Interviewer: What chemical problem does this site on a bacterial DapH/DapD/GlmU-related protein pose?

Designer: It exposes strand edges whose backbones need hydrogen-bond partners, with oily side chains lying beside charged ones. A binder has to accommodate them all. Every structure and outcome here is a computed prediction, untested by experiment.

Interviewer: The target sequence is: MFDVSTKLPENDSPVIIESDVWVGCNVTILKGVTIGRGAVVAAGSVVTKSVERYSIVGGVPAKKIKSRFNIDEIRLHEKALFRE

The starting minibinder, 94 residues long, is: DGSFLRLIITLKESKDKNTRKLEIKMFDDGKETEKTLTLTKTKDDNVWEITSDDKIKAKLSKGKSADGKDEYSLDLSFPDSKGKPFSFRIIEPN

Predicted complex (target, then binder):
Amino acid sequence: MFDVSTKLPENDSPVIIESDVWVGCNVTILKGVTIGRGAVVAAGSVVTKSVERYSIVGGVPAKKIKSRFNIDEIRLHEKALFRE
Amino acid sequence: DGSFLRLIITLKESKDKNTRKLEIKMFDDGKETEKTLTLTKTKDDNVWEITSDDKIKAKLSKGKSADGKDEYSLDLSFPDSKGKPFSFRIIEPN
């Protein structure tokens, strides 16, 4: 399966889950999807496309429901998140 | 803070048809940790699972997609010291 004709240079399409991501129970994620920092995936969702940072998605297929934060809240959140 | 910055999960091909390699990269507080797990075929030709005593649980299953083509499903569960494990399923579309 990884050797099929449409292969990428790496042939391995990782699932990438960034920081501060919440994934509900019974969530299914397609290979090659990135779940952006701060995203929330509702339980039972099937994620077929990458999820925008700080969005809340749900359903089958998962769709954006709303954003967690406005732009100023994102800035404050990230400052706290990446602090040493 | 024990939150990871990024979790990268890659299922690698293996020359040994009875095994698959699962590579997990975790970035936590500026530190990179990499773990490679071996999934070994069970008596069910369509199922591979971890044979080592690891807190990360993984099961790879081969099945059929809606259009009848082979489809792999990787179930992952990461331990959580505070409660429910962090779990999800990765599916490779054809």

How do they meet?

Designer: The binder's first strand pairs with the backbone of target Val15, Ile17 and Ser19, and its seventh with target Val27, Ile29 and Lys31. Each candidate is compared with the template, the best design so far.

Interviewer: What does I8V+E92P do?

Designer: Predicted binding is weaker, and no reliable pose emerges. In the template, binder Ile8 rests against target Pro14 and Ile16, while binder Glu92 forms a salt bridge with target Lys31. Valine offers less surface and proline can distort a strand, so either swap could be responsible.

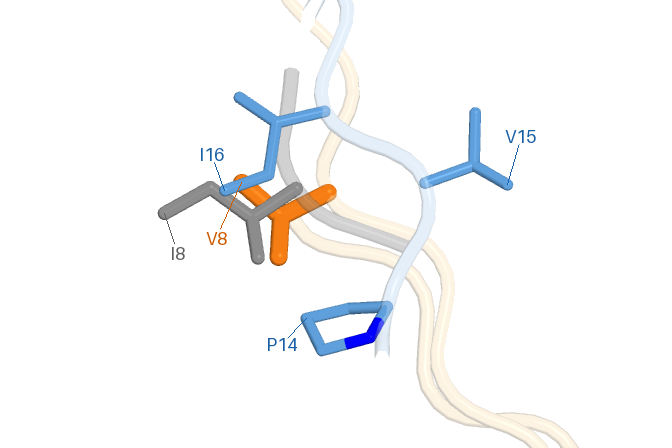
I8V near target Pro14, Val15 and Ile16, with the old side chain gray, the new one orange and target residues blue. Dashes in these pictures mark polar contacts in a single prediction; the description keeps to bonds found in a majority of the models.

Interviewer: And T10Y+K12Y+E13K?

Designer: This candidate is predicted to bind more tightly and becomes the template. Binder position 10 moves from target Asp12 to Asn11 and Pro14. Binder position 12 gives up its salt bridge with target Asp12, and both it and position 13 only graze the surface. No single swap can take the credit.

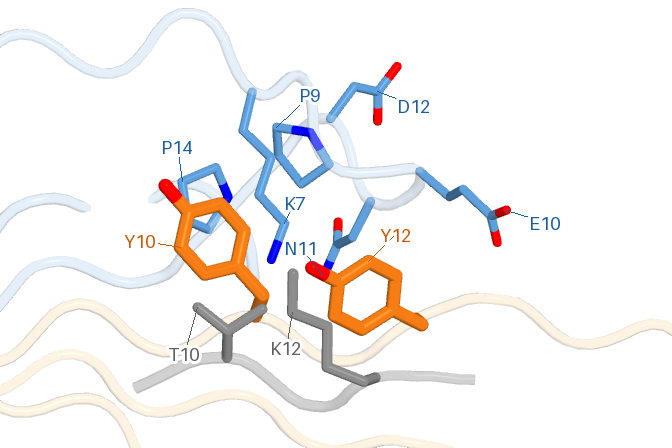
K12Y+T10Y near target Lys7, Glu10, Asn11, Asp12 and Pro14.

Interviewer: What about Y12M+R89L?

Designer: The pair is predicted to be severely damaging, leaving no dependable pose. Binder Tyr12 makes only glancing contacts, whereas Arg89 lies against target Thr28 and bonds to target Val27 and Ile29. Those are backbone bonds that leucine could also make, so the contacts don't fully explain the loss.

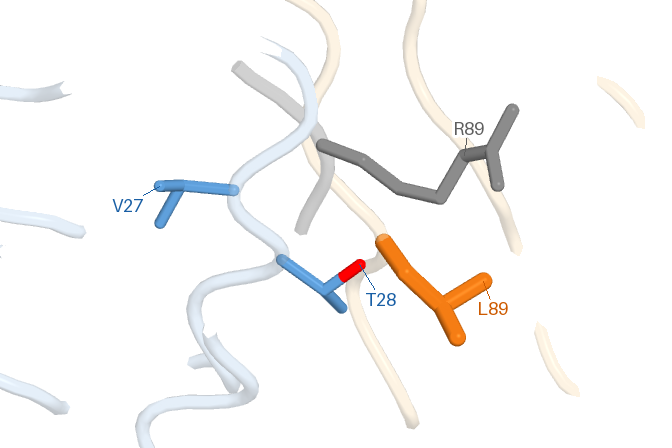
R89L beside target Val27 and Thr28.

Interviewer: How does Y10E+K13P+E92M fare?

Designer: It is expected to reduce affinity. Binder Glu10 keeps target Pro14 but loses Asn11, and binder Pro13 makes no lasting contact. Binder Met92 still touches target Lys31, without the salt bridge. Adding negative charge near an acidic target loop may contribute.

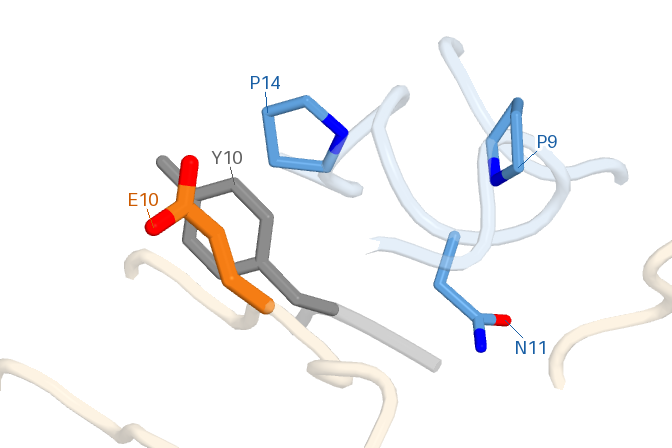
Y10E near target Pro9, Asn11 and Pro14.

Interviewer: Suppose the swaps are L7E+Y10L+L11E+K13F.

Designer: The candidate is predicted to bind more weakly. The pose shifts, binder positions 7 and 9 lose their backbone bonds to target Ile17 and Val15, and binder Ile8 leaves target Pro14 and Ile16. Glutamate is costly to bury, which may loosen this strand.

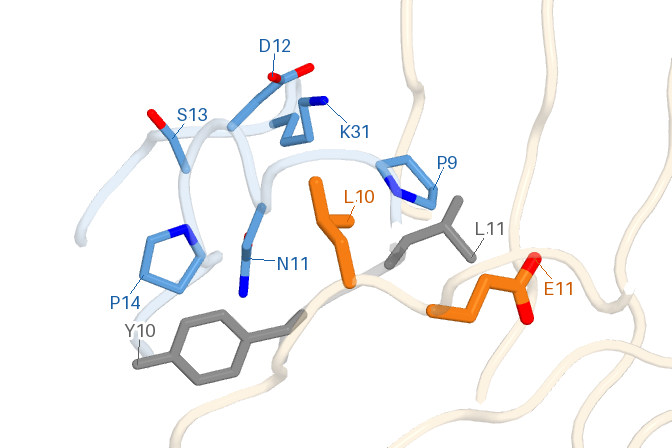
Y10L+L11E near target Asn11, Asp12, Pro14 and Lys31.

Interviewer: What happens with Y10T+S61I?

Designer: Predicted binding is essentially unchanged, so the template stays. Binder Thr10 returns to target Asp12 from Asn11 and Pro14, and binder position 61 has no stable contact either way. Tyrosine therefore seems dispensable at position 10.

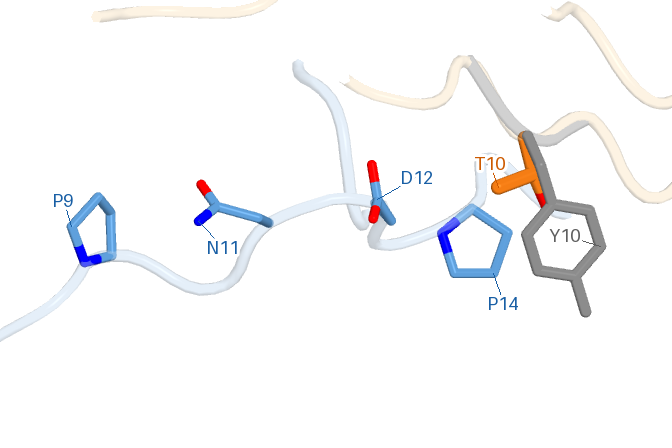
Y10T near target Asn11, Asp12 and Pro14.

Interviewer: And L5S+P93I?

Designer: These swaps are predicted to be tolerated, without a gain, and aren't kept. Binder Ser5 makes a backbone bond to target Ser19, which leucine only brushes in the template. Binder Ile93 loosens proline's contact with target Leu30, so the effects may cancel.

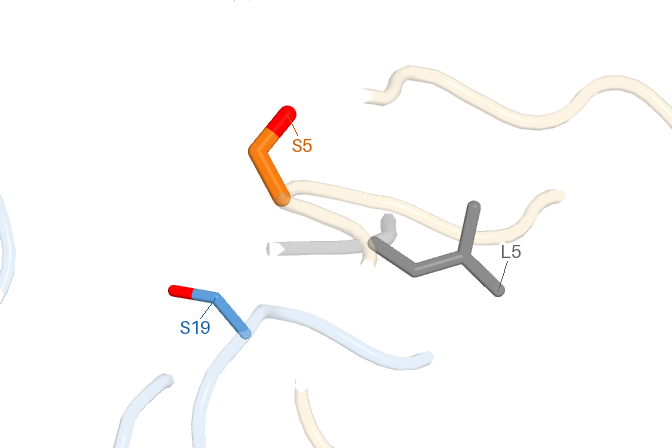
L5S beside target Ser19, with the old binder laid onto the new pose.

Interviewer: What comes of F4L+L7K+Y10W+L11V?

Designer: Predicted binding is much weaker, and the binder can't be placed with confidence. In the template, binder Phe4 touches target Ser19, and binder Leu7 pairs with target Ile17. A charge at position 7 is again a suspect, though any of these swaps could matter.

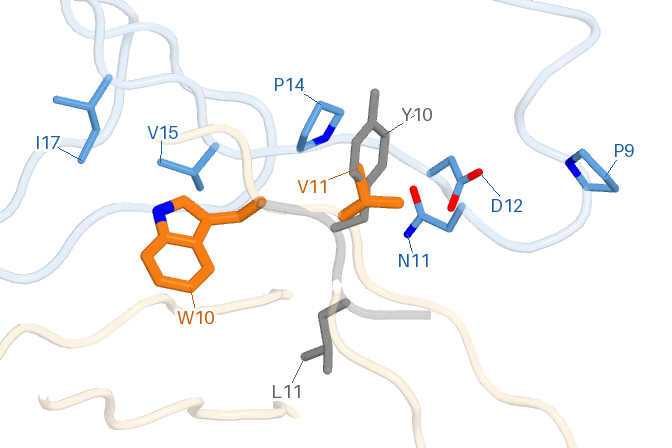
Y10W+L11V near target Asn11, Pro14, Val15 and Ile17.

Interviewer: How about S3R+F4L+I8T?

Designer: This set is expected to reduce affinity, even though binder Arg3 gains a hydrogen bond to the backbone of target Leu81. Binder Leu4 only skims target Ser19. Binder Thr8 still meets target Pro14 and Ile16, but its hydroxyl may suit that oily patch poorly.

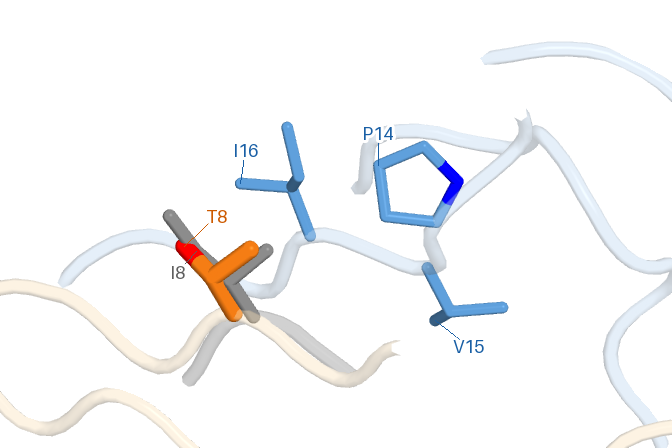
I8T beside target Pro14, Val15 and Ile16.

Interviewer: What does R6Q+L7M+E23L+F88I give?

Designer: Weaker predicted binding, with no trustworthy pose to inspect. Glutamine cannot reproduce the salt bridge from binder Arg6 to target Glu18, and isoleucine may cover target Ile17 and Ile29 less well than binder Phe88 does. The individual effects can't be separated.

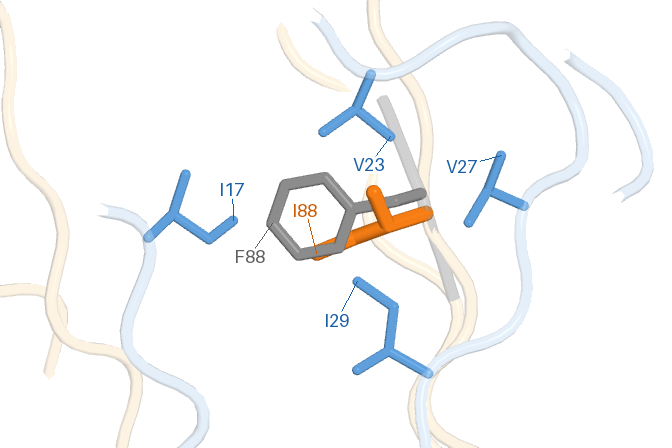
F88I among target Ile17, Val23, Val27 and Ile29.

Interviewer: And L7M+S87A+R89K+N94Q?

Designer: The combination is predicted to be advantageous and becomes the template. Binder Met7 keeps the backbone bond to target Ile17, and binder Lys89 keeps those to target Val27 and Ile29. Binder Ala87 remains marginal and Gln94 has no lasting contact, so the contacts leave the gain unexplained.

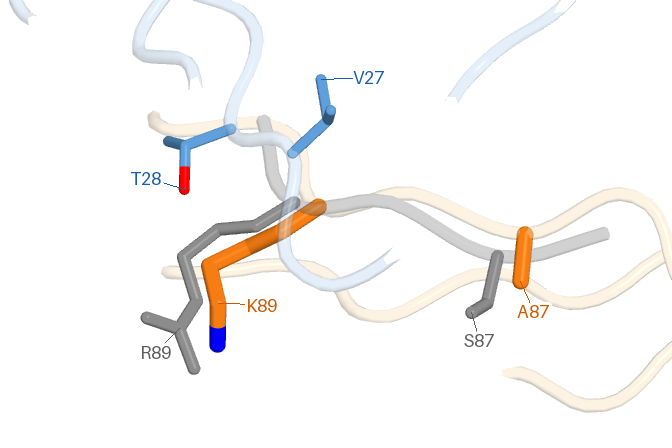
R89K+S87A near target Val27 and Thr28.

Interviewer: What is the result of R6K+E92Y?

Designer: Predicted binding is much stronger, and both swaps carry forward. Binder Lys6 stays against target Ile16 but drops arginine's contact with Glu18. Binder Tyr92 lies against target Lys31 without glutamate's salt bridge, and a ring may suit that lysine's hydrocarbon stem. Binder Pro93 now touches and hydrogen-bonds to the same lysine, while binder Ile90 leaves it. Binder Met7 also settles against target Ile17, so both strands may contribute.

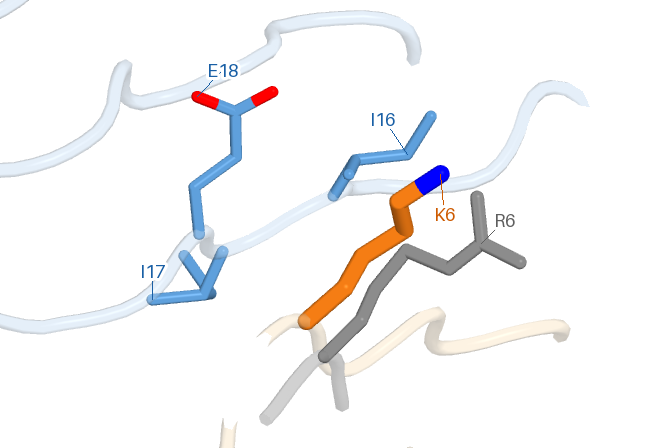
R6K beside target Ile16, Ile17 and Glu18.

Interviewer: Where does I9M+Y92F lead?

Designer: It is expected to reduce affinity sharply. Binder Met9 keeps its backbone bond and adds contacts with target Val15 and Ile17, and binder Phe92 reaches target Asn11 as well as Lys31. Binder Phe4, however, loses target Ser19. Isoleucine's preference for strands or tyrosine's hydroxyl may matter, but the contacts offer no clear explanation.

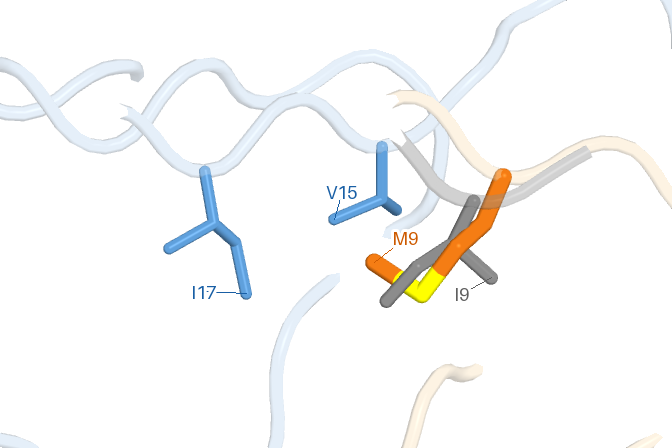
I9M beside target Val15 and Ile17.

Interviewer: What about M7E+I9L+A87E+K89R?

Designer: This candidate is predicted to bind far more weakly. Binder positions 7 and 9 lose their backbone bonds to target Ile17 and Val15, as in the other candidate containing Glu7. Binder Glu87 remains peripheral, and Arg89 keeps its backbone bonds but loses target Thr28. The pattern suggests that charge at position 7 disturbs strand pairing.

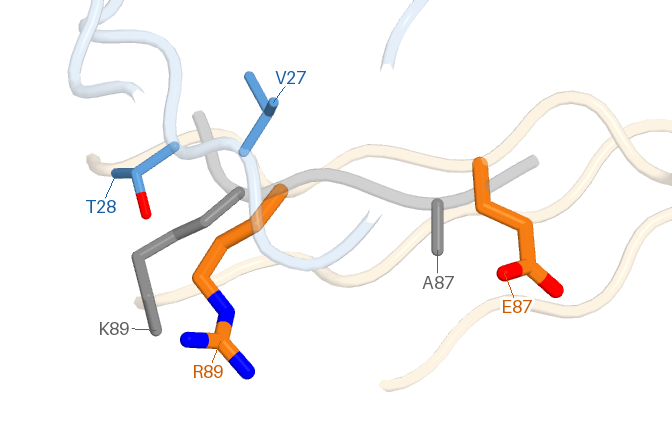
K89R+A87E near target Val27 and Thr28.

Interviewer: And G2V+S73A?

Designer: Predicted affinity stays about level, and the template stands. Binder Val2 gains a contact with target Phe82, while binder position 73 stays out of the interface. An extra touch from a terminal loop apparently adds little.

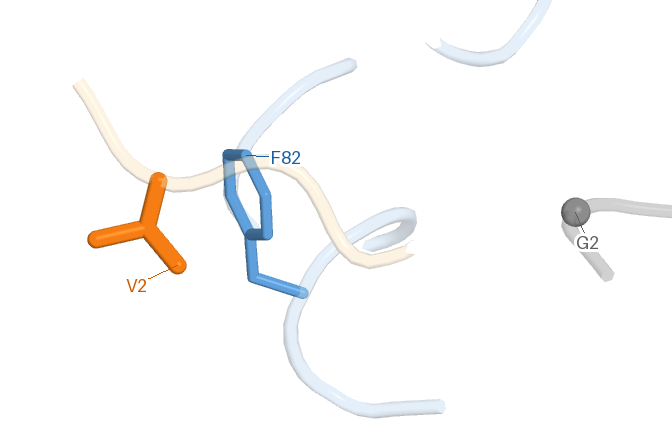
G2V beside target Phe82, with the old binder laid onto the new pose.

Interviewer: How does K6E+Y92V do?

Designer: It is predicted to be highly damaging. Binder position 6 leaves target Ile16 and puts a negative charge beside target Glu18, where repulsion is likely. Binder Val92 still touches target Lys31, but binder Pro93 loses its hydrogen bond there, so both swaps may carry a cost.

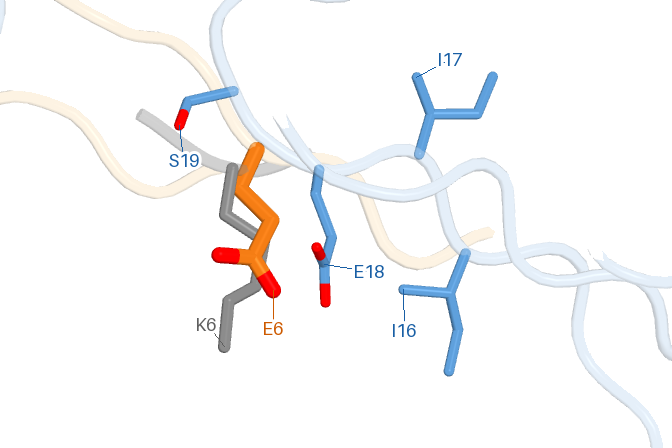
K6E near target Ile16, Ile17, Glu18 and Ser19.

Interviewer: What happens with M7A+I8V+L11I?

Designer: Predicted binding is far weaker. Binder Ala7 keeps the backbone bond to target Ile17 but loses the side-chain contact. Binder Val8 still meets target Pro14 and Ile16, binder Ile11 stays marginal, and binder Phe4 loses target Ser19. Smaller side chains probably cover this oily surface less fully, even with the strands paired.

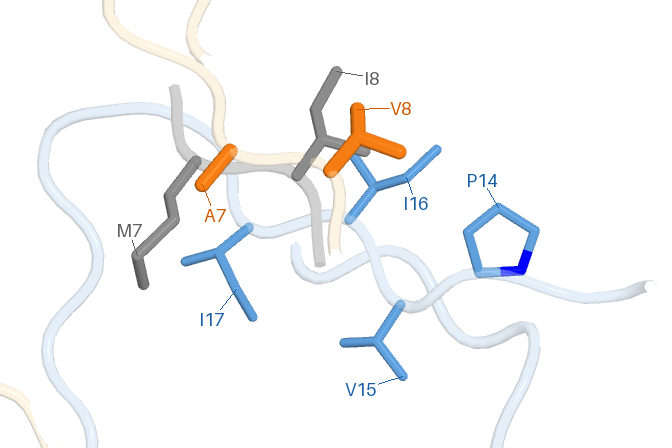
I8V+M7A beside target Pro14, Val15, Ile16 and Ile17.

Interviewer: Which design is best overall?

Designer: The template carrying R6K+L7M+T10Y+K12Y+E13K+S87A+R89K+E92Y+N94Q. It is predicted to bind far more tightly than the starting design, with a confidently modelled interface. Its sequence is: DGSFLKMIIYLYKSKDKNTRKLEIKMFDDGKETEKTLTLTKTKDDNVWEITSDDKIKAKLSKGKSADGKDEYSLDLSFPDSKGKPFAFKIIYPQ

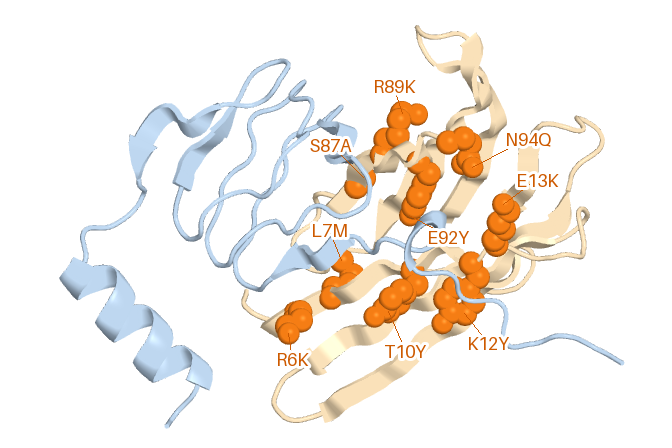
The whole final complex, with the target pale blue, the binder pale orange and side chains that differ from the start as orange spheres.

Interviewer: So what does this target want from a binder?

Designer: The predictions favor two paired strands. Binder positions 5, 7 and 9 bond to the backbone of target Ser19, Ile17 and Val15, and binder positions 89 and 91 to target Val27, Ile29 and Lys31. Substantial hydrophobic side chains accompany that pairing: binder Met7, Phe86 and Phe88 around target Ile17, binder Ile8 over target Pro14 and Ile16, and binder Ile91 and Pro93 against target Leu30. The favored design also keeps binder Phe4 and Ile9, and combines Lys6 with Tyr92, which lie against target Ile16 and Lys31.

The predictions disfavor candidates with a charge at binder position 7, an acid at 6, or smaller side chains at 4 and 8, though each of those swaps comes with others. They also give little reason to preserve every salt bridge or to add contacts for their own sake.